# A nanobody against a bacterial M23 family metallopeptidase

The nanobody covers a patch of a bacterial M23 family metallopeptidase where several strands lie between loops. The surface mixes leucine, valine and aromatic side chains with arginines and exposed backbone groups. Every structure and binding outcome here comes from computation, not experiment.

Target sequence: MQGKVVTAFRAPDNGKPNDGIDIEVPAGTSVKAAEGGTVIYAGGGLAEFGNTVLIRHDNGLVTVYGHADALKVERNQRVNKGDVIATAGKSGKTSTPKVHFEVRKNSVPVDPSKYLQ

Starting nanobody: QVQLQESGGGLVAAGGSLRLSCAASGNISNIDVMGWYRQAPGKERELVASITRSGITSYADSVKGRFTISRDNAKNTVYLAMASLKPEDTAVYYCAAAEDTGGDFDDYRFYFFQYWGQGTQVTVSS

A model of the two together, with the target as the first chain:
């Protein structure tokens, strides 16, 4: 995923530590799965992150992709690394187009930089 | 906006008990799962216990049989009763809350906790 990180892991974001990173990209930019897995959520019901994809991976890992404009996957869909899962947008609580990206291990946010290569 | 306020931490002797409370306020209508995490010095934050709005509980293996999570939906408050405390339970305990993602998960690893309290210190002396 190409773009400038504008909010780092644990940096203040809307008055609280960022549980992931925010990557500024043009609206409509393809958002791709960071690893292969199964989509466990694809919906717009999250207040802060808007249109969001959650993907389950091995070893208790979940990746989160928030602020999307369009979702290209649905719950229970299997994806490979690099598959397009959404387009970047401004949904939820953001004033600029970006992707909110998290990695969680056993539901605990972890530094995503170890999972971006 | 969701705000979580912890209370009940402190210093206790090994074998003792404490009860933590966490009151949720703000835009809480979509909150389903609440839980407790802890972080000891030099360690990763870990889930201790979680409870759904309907009362389904989950516990870390290290606390099963000693800790009990409960919830008062009318007060939007979650409690952690901690018994038989050990020095290794020493940590900052954080309340956490997750919006409903609609899945039928029986595995806490897939709850998406977005809201966190500031933490309350629990110190268990030997």
């Amino acid at each position: 995923m190409q773009g400038k990180v504008v909010t780092a892991f644990r940096a203040p974001d809307n008055g609280k530590p960022n549980d992931g990173i925010d990557i500024e990209v043009p609206a409509g930019t393809s958002v791709k799965a960071a690893e292969g897995g199964t989509v466990i959520y694809a919906g717009g019901g999250l207040a802060e992150f808007g249109n969001t994809v959650l993907i389950r991976h091995d070893n208790g890992l979940v990746t989160v992709y928030g602020h999307a404009d369009a979702l290209k996957v649905e719950r229970n869909q299997r994806v490979n690394k690099g598959d397009v899962i959404a387009t970047a947008g401004k949904s939820g609580k953001t004033s600029t187009p970006k992707v909110h990206f998290e990695v969680r291990k056993n539901s605990v946010p972890v530094d995503p930089s170890k999972y971006l290569q | 906006q969701v705000q979580l306020q912890e209370s009940g931490g402190g210093l206790v002797a090994a074998g003792g008990s404490l009860r933590l409370s966490c009151a949720a306020s703000g835009n809480i209508s979509n909150i389903d799962v609440m839980g407790w995490y802890r972080q000891a010095p030099g360690k990763e934050r870990e889930l201790v216990a979680s409870i759904t709005r309907s009362g389904i509980t989950s516990y870390a293996d290290s606390v099963k049989g000693r800790f009990t999570i409960s919830r008062d939906n009318a007060k939007n408050t979650v409690y952690l009763a901690m018994a038989s405390l050990k020095p290794e339970d020493t940590a900052v305990y954080y309340c956490a809350a997750a919006e409903d993602t609609g899945g039928d998960f029986d595995d806490y690893r897939f709850y998406f906790f977005q809201y966190w309290g500031q933490g309350t210190q629990v110190t268990v002396s030997s």

Residues are numbered sequentially along each chain, not by an antibody scheme, and all mutations are in the binder. Its CDR3 loop makes most of the starting contacts, while framework residues Tyr37, Arg45 and Trp116 meet the target's Val108 and Pro109.

## The hydrophobic patch and the Ser107 loop

The first variant has serine in place of Phe112, and computed binding falls sharply. The phenyl ring sits among the target's Leu46, Phe49, Leu54, Val64, Glu102 and Arg104. A small polar serine probably cannot fill this largely hydrophobic site, and the model finds no reliable placement for the binder.

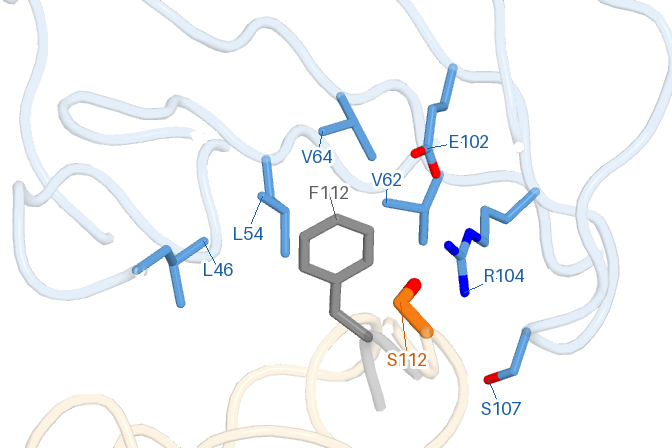
Serine in place of Phe112, laid onto the earlier pose near target Leu46, Leu54 and Val64, with the old side chain gray, the new one orange and target residues blue. The close-ups each come from a single predicted structure, whose polar contacts are dashed; the text goes by what most predictions agree on, which may be fewer bonds.

Aspartate in place of Glu99, tyrosine in place of Arg109 and glycine in place of Tyr111 are together predicted to be strongly deleterious. Originally, Glu99 meets target Leu46 and Ala47, Arg109 lies against target Asn106, and both Arg109 and Tyr111 hydrogen-bond to target Ser107 through their backbones. The variant's pose is too uncertain to interpret, and no single mutation can be blamed.

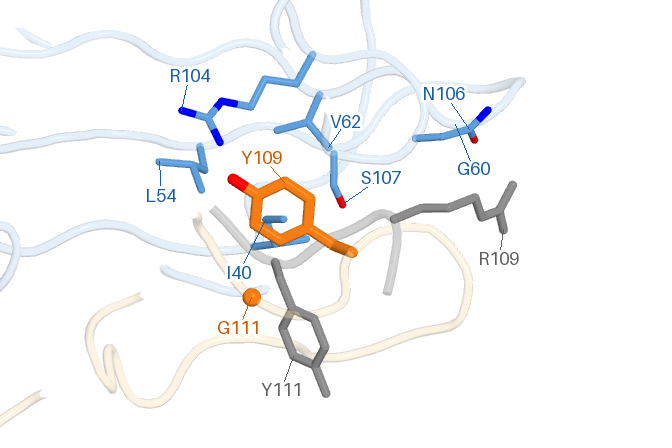
Tyrosine in place of Arg109 and glycine in place of Tyr111, near target Asn106 and Ser107.

Another variant combines alanine in place of Asp100, glutamate in place of Asp104 and valine in place of Tyr111. It outperforms the start in silico and becomes the best design so far. Val111 keeps the backbone bond to target Ser107, so that bond needs no ring. Ala100 and Glu104 graze target Leu46 and Arg75, respectively, where the aspartates had no stable contact. Binder Gln114 gains target Phe49, Phe105 leaves target Ile40, and the bond to Arg75 passes from Thr101 to Gly102, though it returns to Thr101 in later models. The credit belongs to the set.

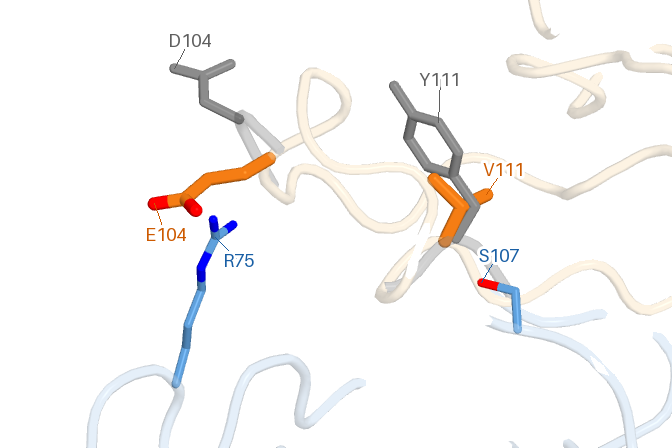
Valine in place of Tyr111 and glutamate in place of Asp104, with target Ser107 and Arg75.

With tyrosine in place of Phe113, computed binding goes up again, and the mutation is kept. Either residue rests against target Ser107 and makes a backbone hydrogen bond to target Arg104. The hydroxyl finds no new partner, but binder Arg109 is no longer close to target Arg56, so eased charge repulsion may contribute.

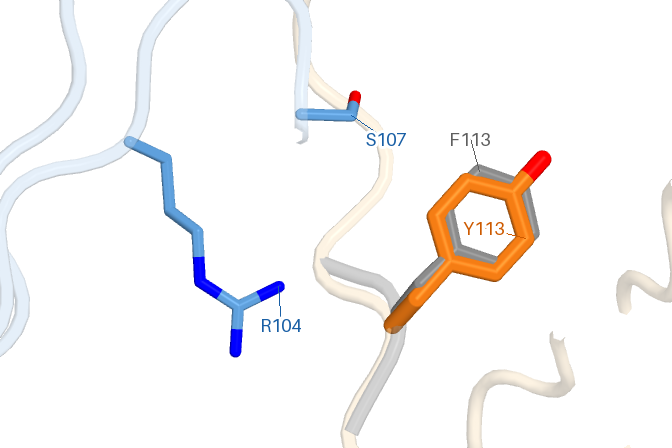
Tyrosine in place of Phe113, beside target Arg104 and Ser107.

Tryptophan in place of Phe105, paired with threonine in place of Tyr108, is expected to help, and this variant becomes the best design so far. Neither aromatic at 105 holds a lasting contact, and threonine keeps tyrosine's backbone bond to target Ser107. The contacts do not explain the gain.

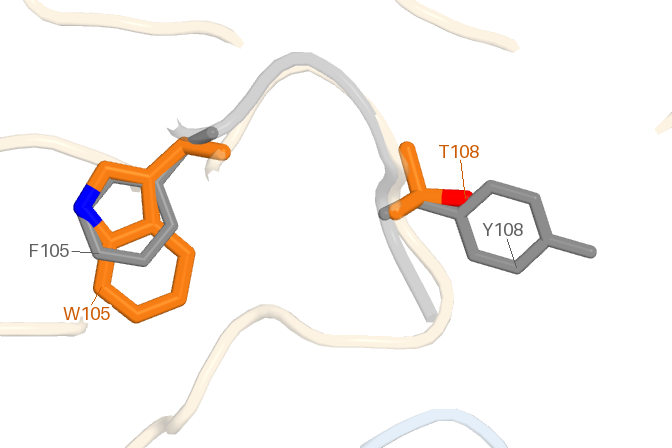
Threonine in place of Tyr108 and tryptophan in place of Phe105, with no target residue near enough to draw.

## The Arg56 and Arg75 side

Histidine in place of Glu99, tyrosine in place of Arg109 and leucine in place of Phe110 send computed binding far down, and are dropped. His99 and Tyr109 lose their predecessors' contacts, including the hydrogen bonds to target Ala47 and Ser107. Where Phe110 covers target Arg56, Gly60 and Val62, the smaller leucine only brushes Ile40 and Arg56. Any of these losses could matter.

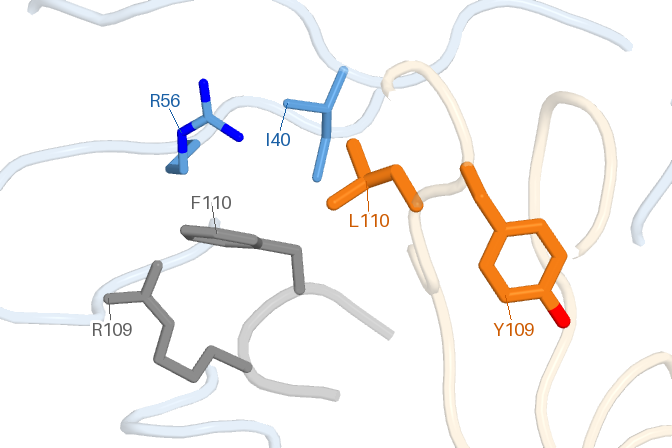
Leucine in place of Phe110 and tyrosine in place of Arg109, with the old binder laid onto the new pose near target Ile40 and Arg56.

A variant with serine in place of Thr101, leucine in place of Gly103 and asparagine in place of Glu104 underperforms in silico and is set aside. Thr101 touches target Tyr41 and bonds to target Arg75 through its backbone, whereas serine shifts to target Gly45. Leu103 takes over the Tyr41 contact and Asn104 skims Arg75, which apparently does not compensate.

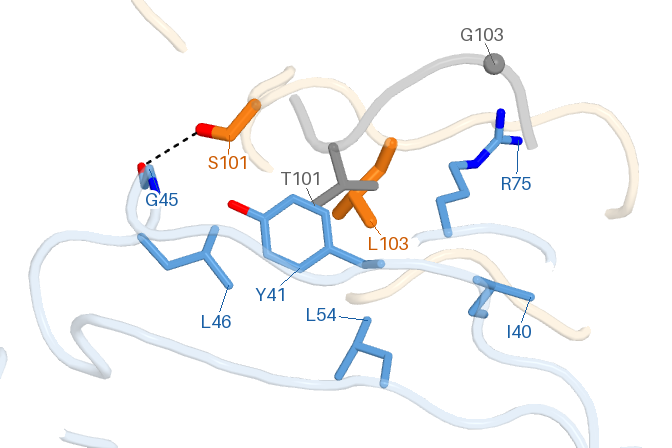
Serine in place of Thr101 and leucine in place of Gly103, near target Tyr41, Gly45 and Arg75.

## Around Leu46 and Phe49

Aspartate in place of Glu99 with proline in place of Phe112 is expected to hurt badly. The aspartate preserves glutamate's contact with target Leu46 and its bond to the Ala47 backbone. Proline reaches target Leu46 and Leu54 but loses Phe49, Val64 and Arg104, making it the likelier cause.

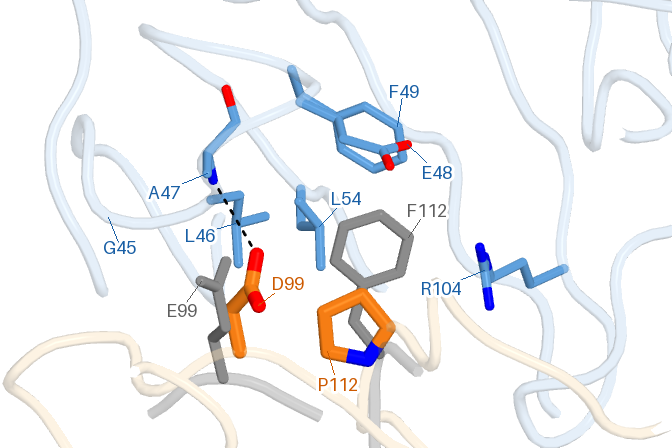
Proline in place of Phe112 and aspartate in place of Glu99, near target Leu46, Ala47 and Phe49.

On its own, proline in place of Phe112 also lowers computed binding steeply, so it is sufficient for a large loss. It retains only target Leu54 and Arg104, and binder Thr101 loses its bond to target Arg75. Proline is nonpolar, but probably too short to replace the phenyl ring, and it constrains the backbone.

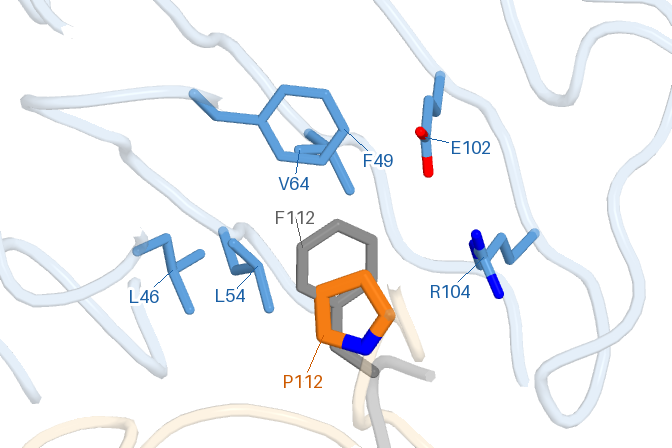
Proline in place of Phe112, among target Leu46, Phe49, Leu54 and Val64.

Proline in place of both Thr108 and Phe112 is predicted to be highly deleterious. Pro108 keeps the backbone bond to target Ser107, but Pro112 touches only target Leu54, again leaving most of the patch uncovered.

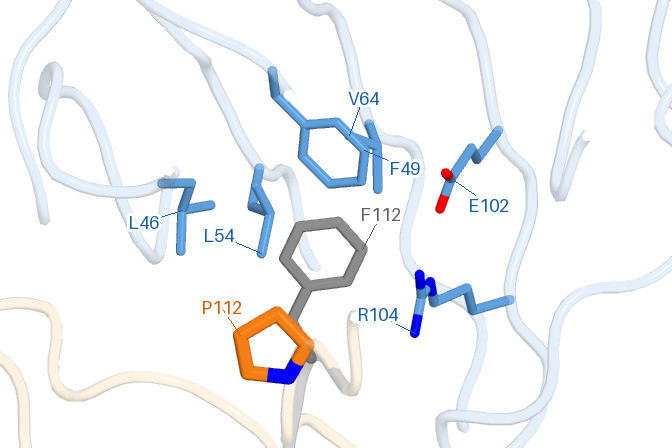
Proline in place of Phe112, facing target Leu54, Phe49 and Arg104.

Valine in place of Ala98 underperforms by a wide margin in silico. Alanine has no persistent target contact, and valine only grazes target Leu46. Around it, binder Glu99 and Thr101 lose their bonds to target Ala47 and Arg75, and binder Gln114 moves from target Phe49 to Leu46. The branched side chain may displace the base of CDR3.

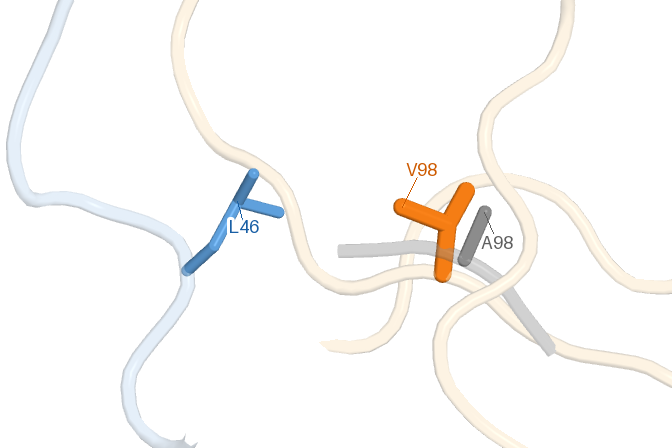
Valine in place of Ala98, next to target Leu46.

When valine in place of Ala98 comes with aspartate in place of Glu99 and proline in place of Thr108, computed binding goes down. Pro108 still bonds to target Ser107, but Val98 and Asp99 make no stable contact, and the Thr101 and Gln114 links to target Arg75 and Phe49 disappear. New contacts, including a salt bridge from framework Glu44 to target Lys105, do not appear to make up the difference.

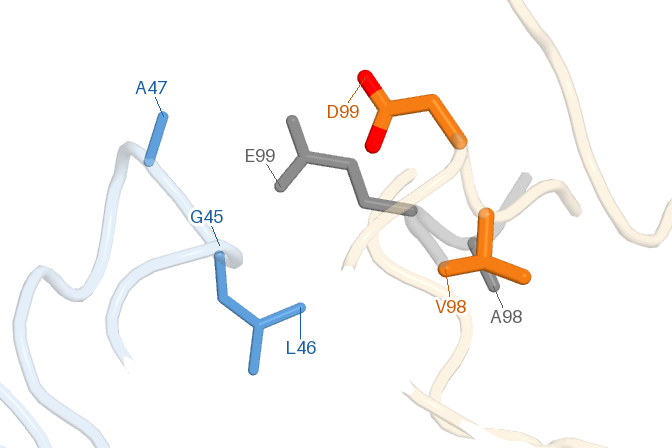
Aspartate in place of Glu99 and valine in place of Ala98, near target Gly45, Leu46 and Ala47.

Glycine in place of Asn30, with proline in place of both Thr108 and Phe112, is expected to hurt severely. CDR1 loses its faint contact with target Gly45, the binder shifts, and Pro112 again meets only target Leu54. Since that proline causes a large loss alone, little can be inferred about Gly30. None of these variants is carried forward.

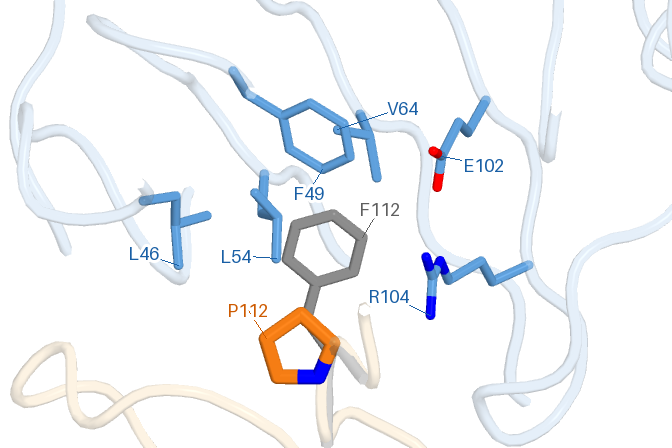
Proline in place of Phe112, with target Leu46, Leu54 and Val64.

## Around Gly60 and the CDR3 backbone

Tyrosine in place of Phe110 is predicted to be neutral, so phenylalanine stays. The ring still covers target Arg56, Gly60 and Val62, and tyrosine adds hydrogen bonds to the target backbone at His57 and Gly60. Their benefit may be offset by the cost of stripping water from the hydroxyl, or by binder Arg109 again approaching the like-charged Arg56.

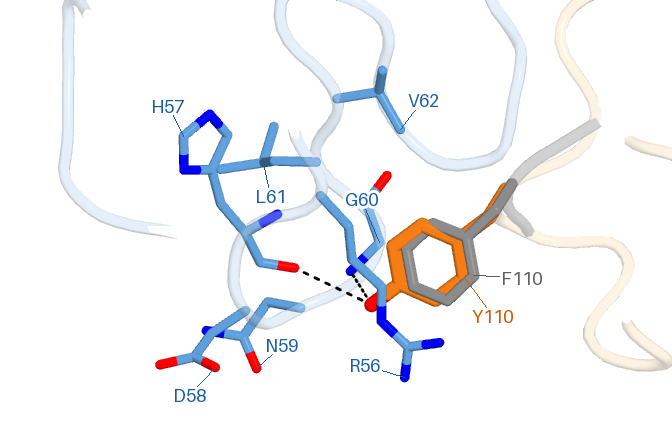
Tyrosine in place of Phe110, beside target Arg56, His57, Gly60 and Val62.

With tyrosine in place of Gly102, glutamine in place of Gly103 and tyrosine in place of Arg109, computed binding drops heavily. Both glycines lightly touch target Arg75; Tyr102 does not, and Gln103 only brushes it and Ile40. Tyr109 loses the contacts with target Asn106 and Ser107, and binder Phe110 slides from target Arg56 toward Ile40 and Leu54. Lost glycine flexibility and the missing arginine are both plausible causes.

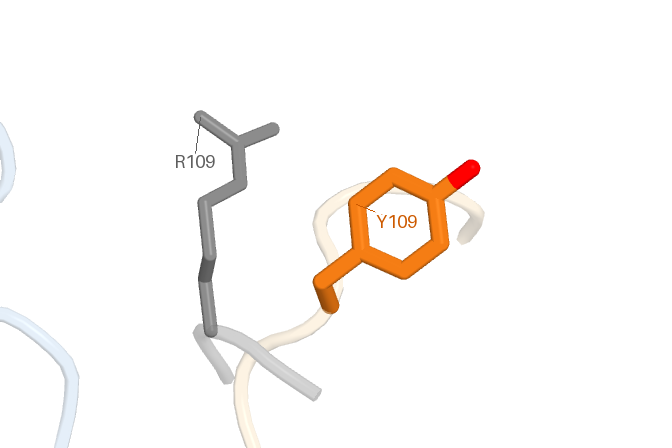
Tyrosine in place of Arg109, with the old binder laid onto the new pose and no target residue near enough to draw.

Valine in place of Ala98 plus proline in place of Thr108 is predicted to be deleterious. Pro108 retains the Ser107 bond and Val98 stays clear of the target, yet the links to target Ala47, Arg75 and Phe49 vanish, as with valine alone. The loss is milder here, perhaps because binder Trp105 now reaches target Leu54.

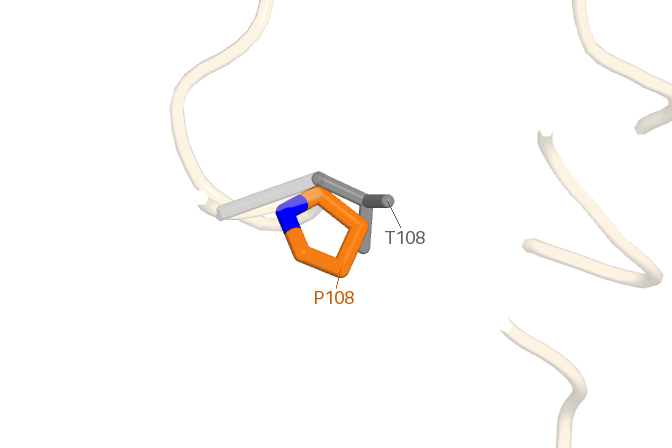
Proline in place of Thr108, with no target residue near enough to draw.

Lysine in place of Glu104 together with tryptophan in place of Phe110 underperforms in silico. Tryptophan meets the same target residues as phenylalanine, and neither residue at 104 makes a sustained contact. Extra bulk or a positive charge near the target's arginines could be responsible, but the contacts do not show which.

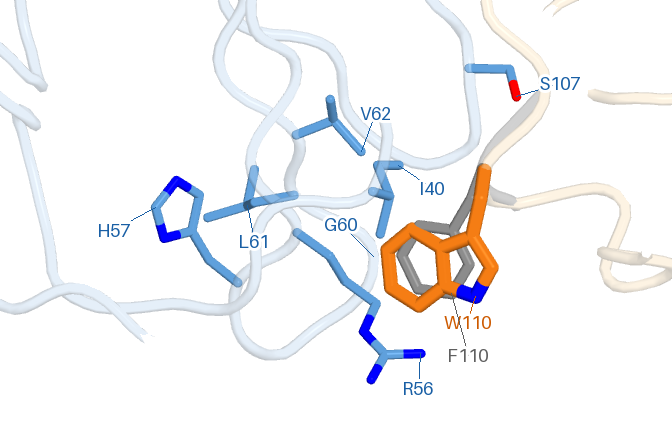
Tryptophan in place of Phe110, near target Arg56, Gly60 and Val62.

## The whole interface

The best design overall carries Ala100, Glu104, Trp105, Thr108, Val111 and Tyr113. It far outperforms the start in silico, although its modelled interface is only moderately confident.

Final nanobody: QVQLQESGGGLVAAGGSLRLSCAASGNISNIDVMGWYRQAPGKERELVASITRSGITSYADSVKGRFTISRDNAKNTVYLAMASLKPEDTAVYYCAAAEATGGEWDDTRFVFYQYWGQGTQVTVSS

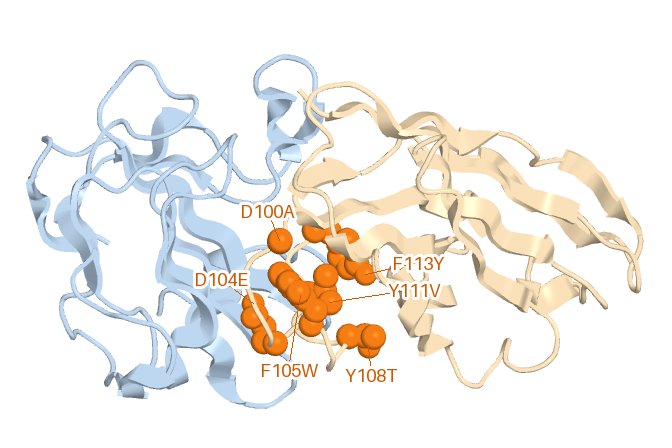
The final complex, with the target pale blue, the binder pale orange and side chains that differ from the start as orange spheres.

The predictions favor phenylalanine at binder position 112, filling the target patch formed by Leu46, Phe49, Leu54 and Val64. They favor phenylalanine or tyrosine at 110, over target Arg56 and Val62, and tyrosine at 113, beside target Ser107. Positions 108 and 111 bond to Ser107 through their backbones and accept the smaller threonine and valine. Arg109 is worth keeping against that same loop, although tyrosine there appears only in combinations.

Elsewhere, the predictions favor a small alanine at 98, with Glu99 bonding to target Ala47 and Thr101 lying against target Tyr41. They argue against serine or proline at 112 and valine at 98 and, more tentatively, against replacing the glycines at 102 and 103 or bringing positive charge near the target's arginines.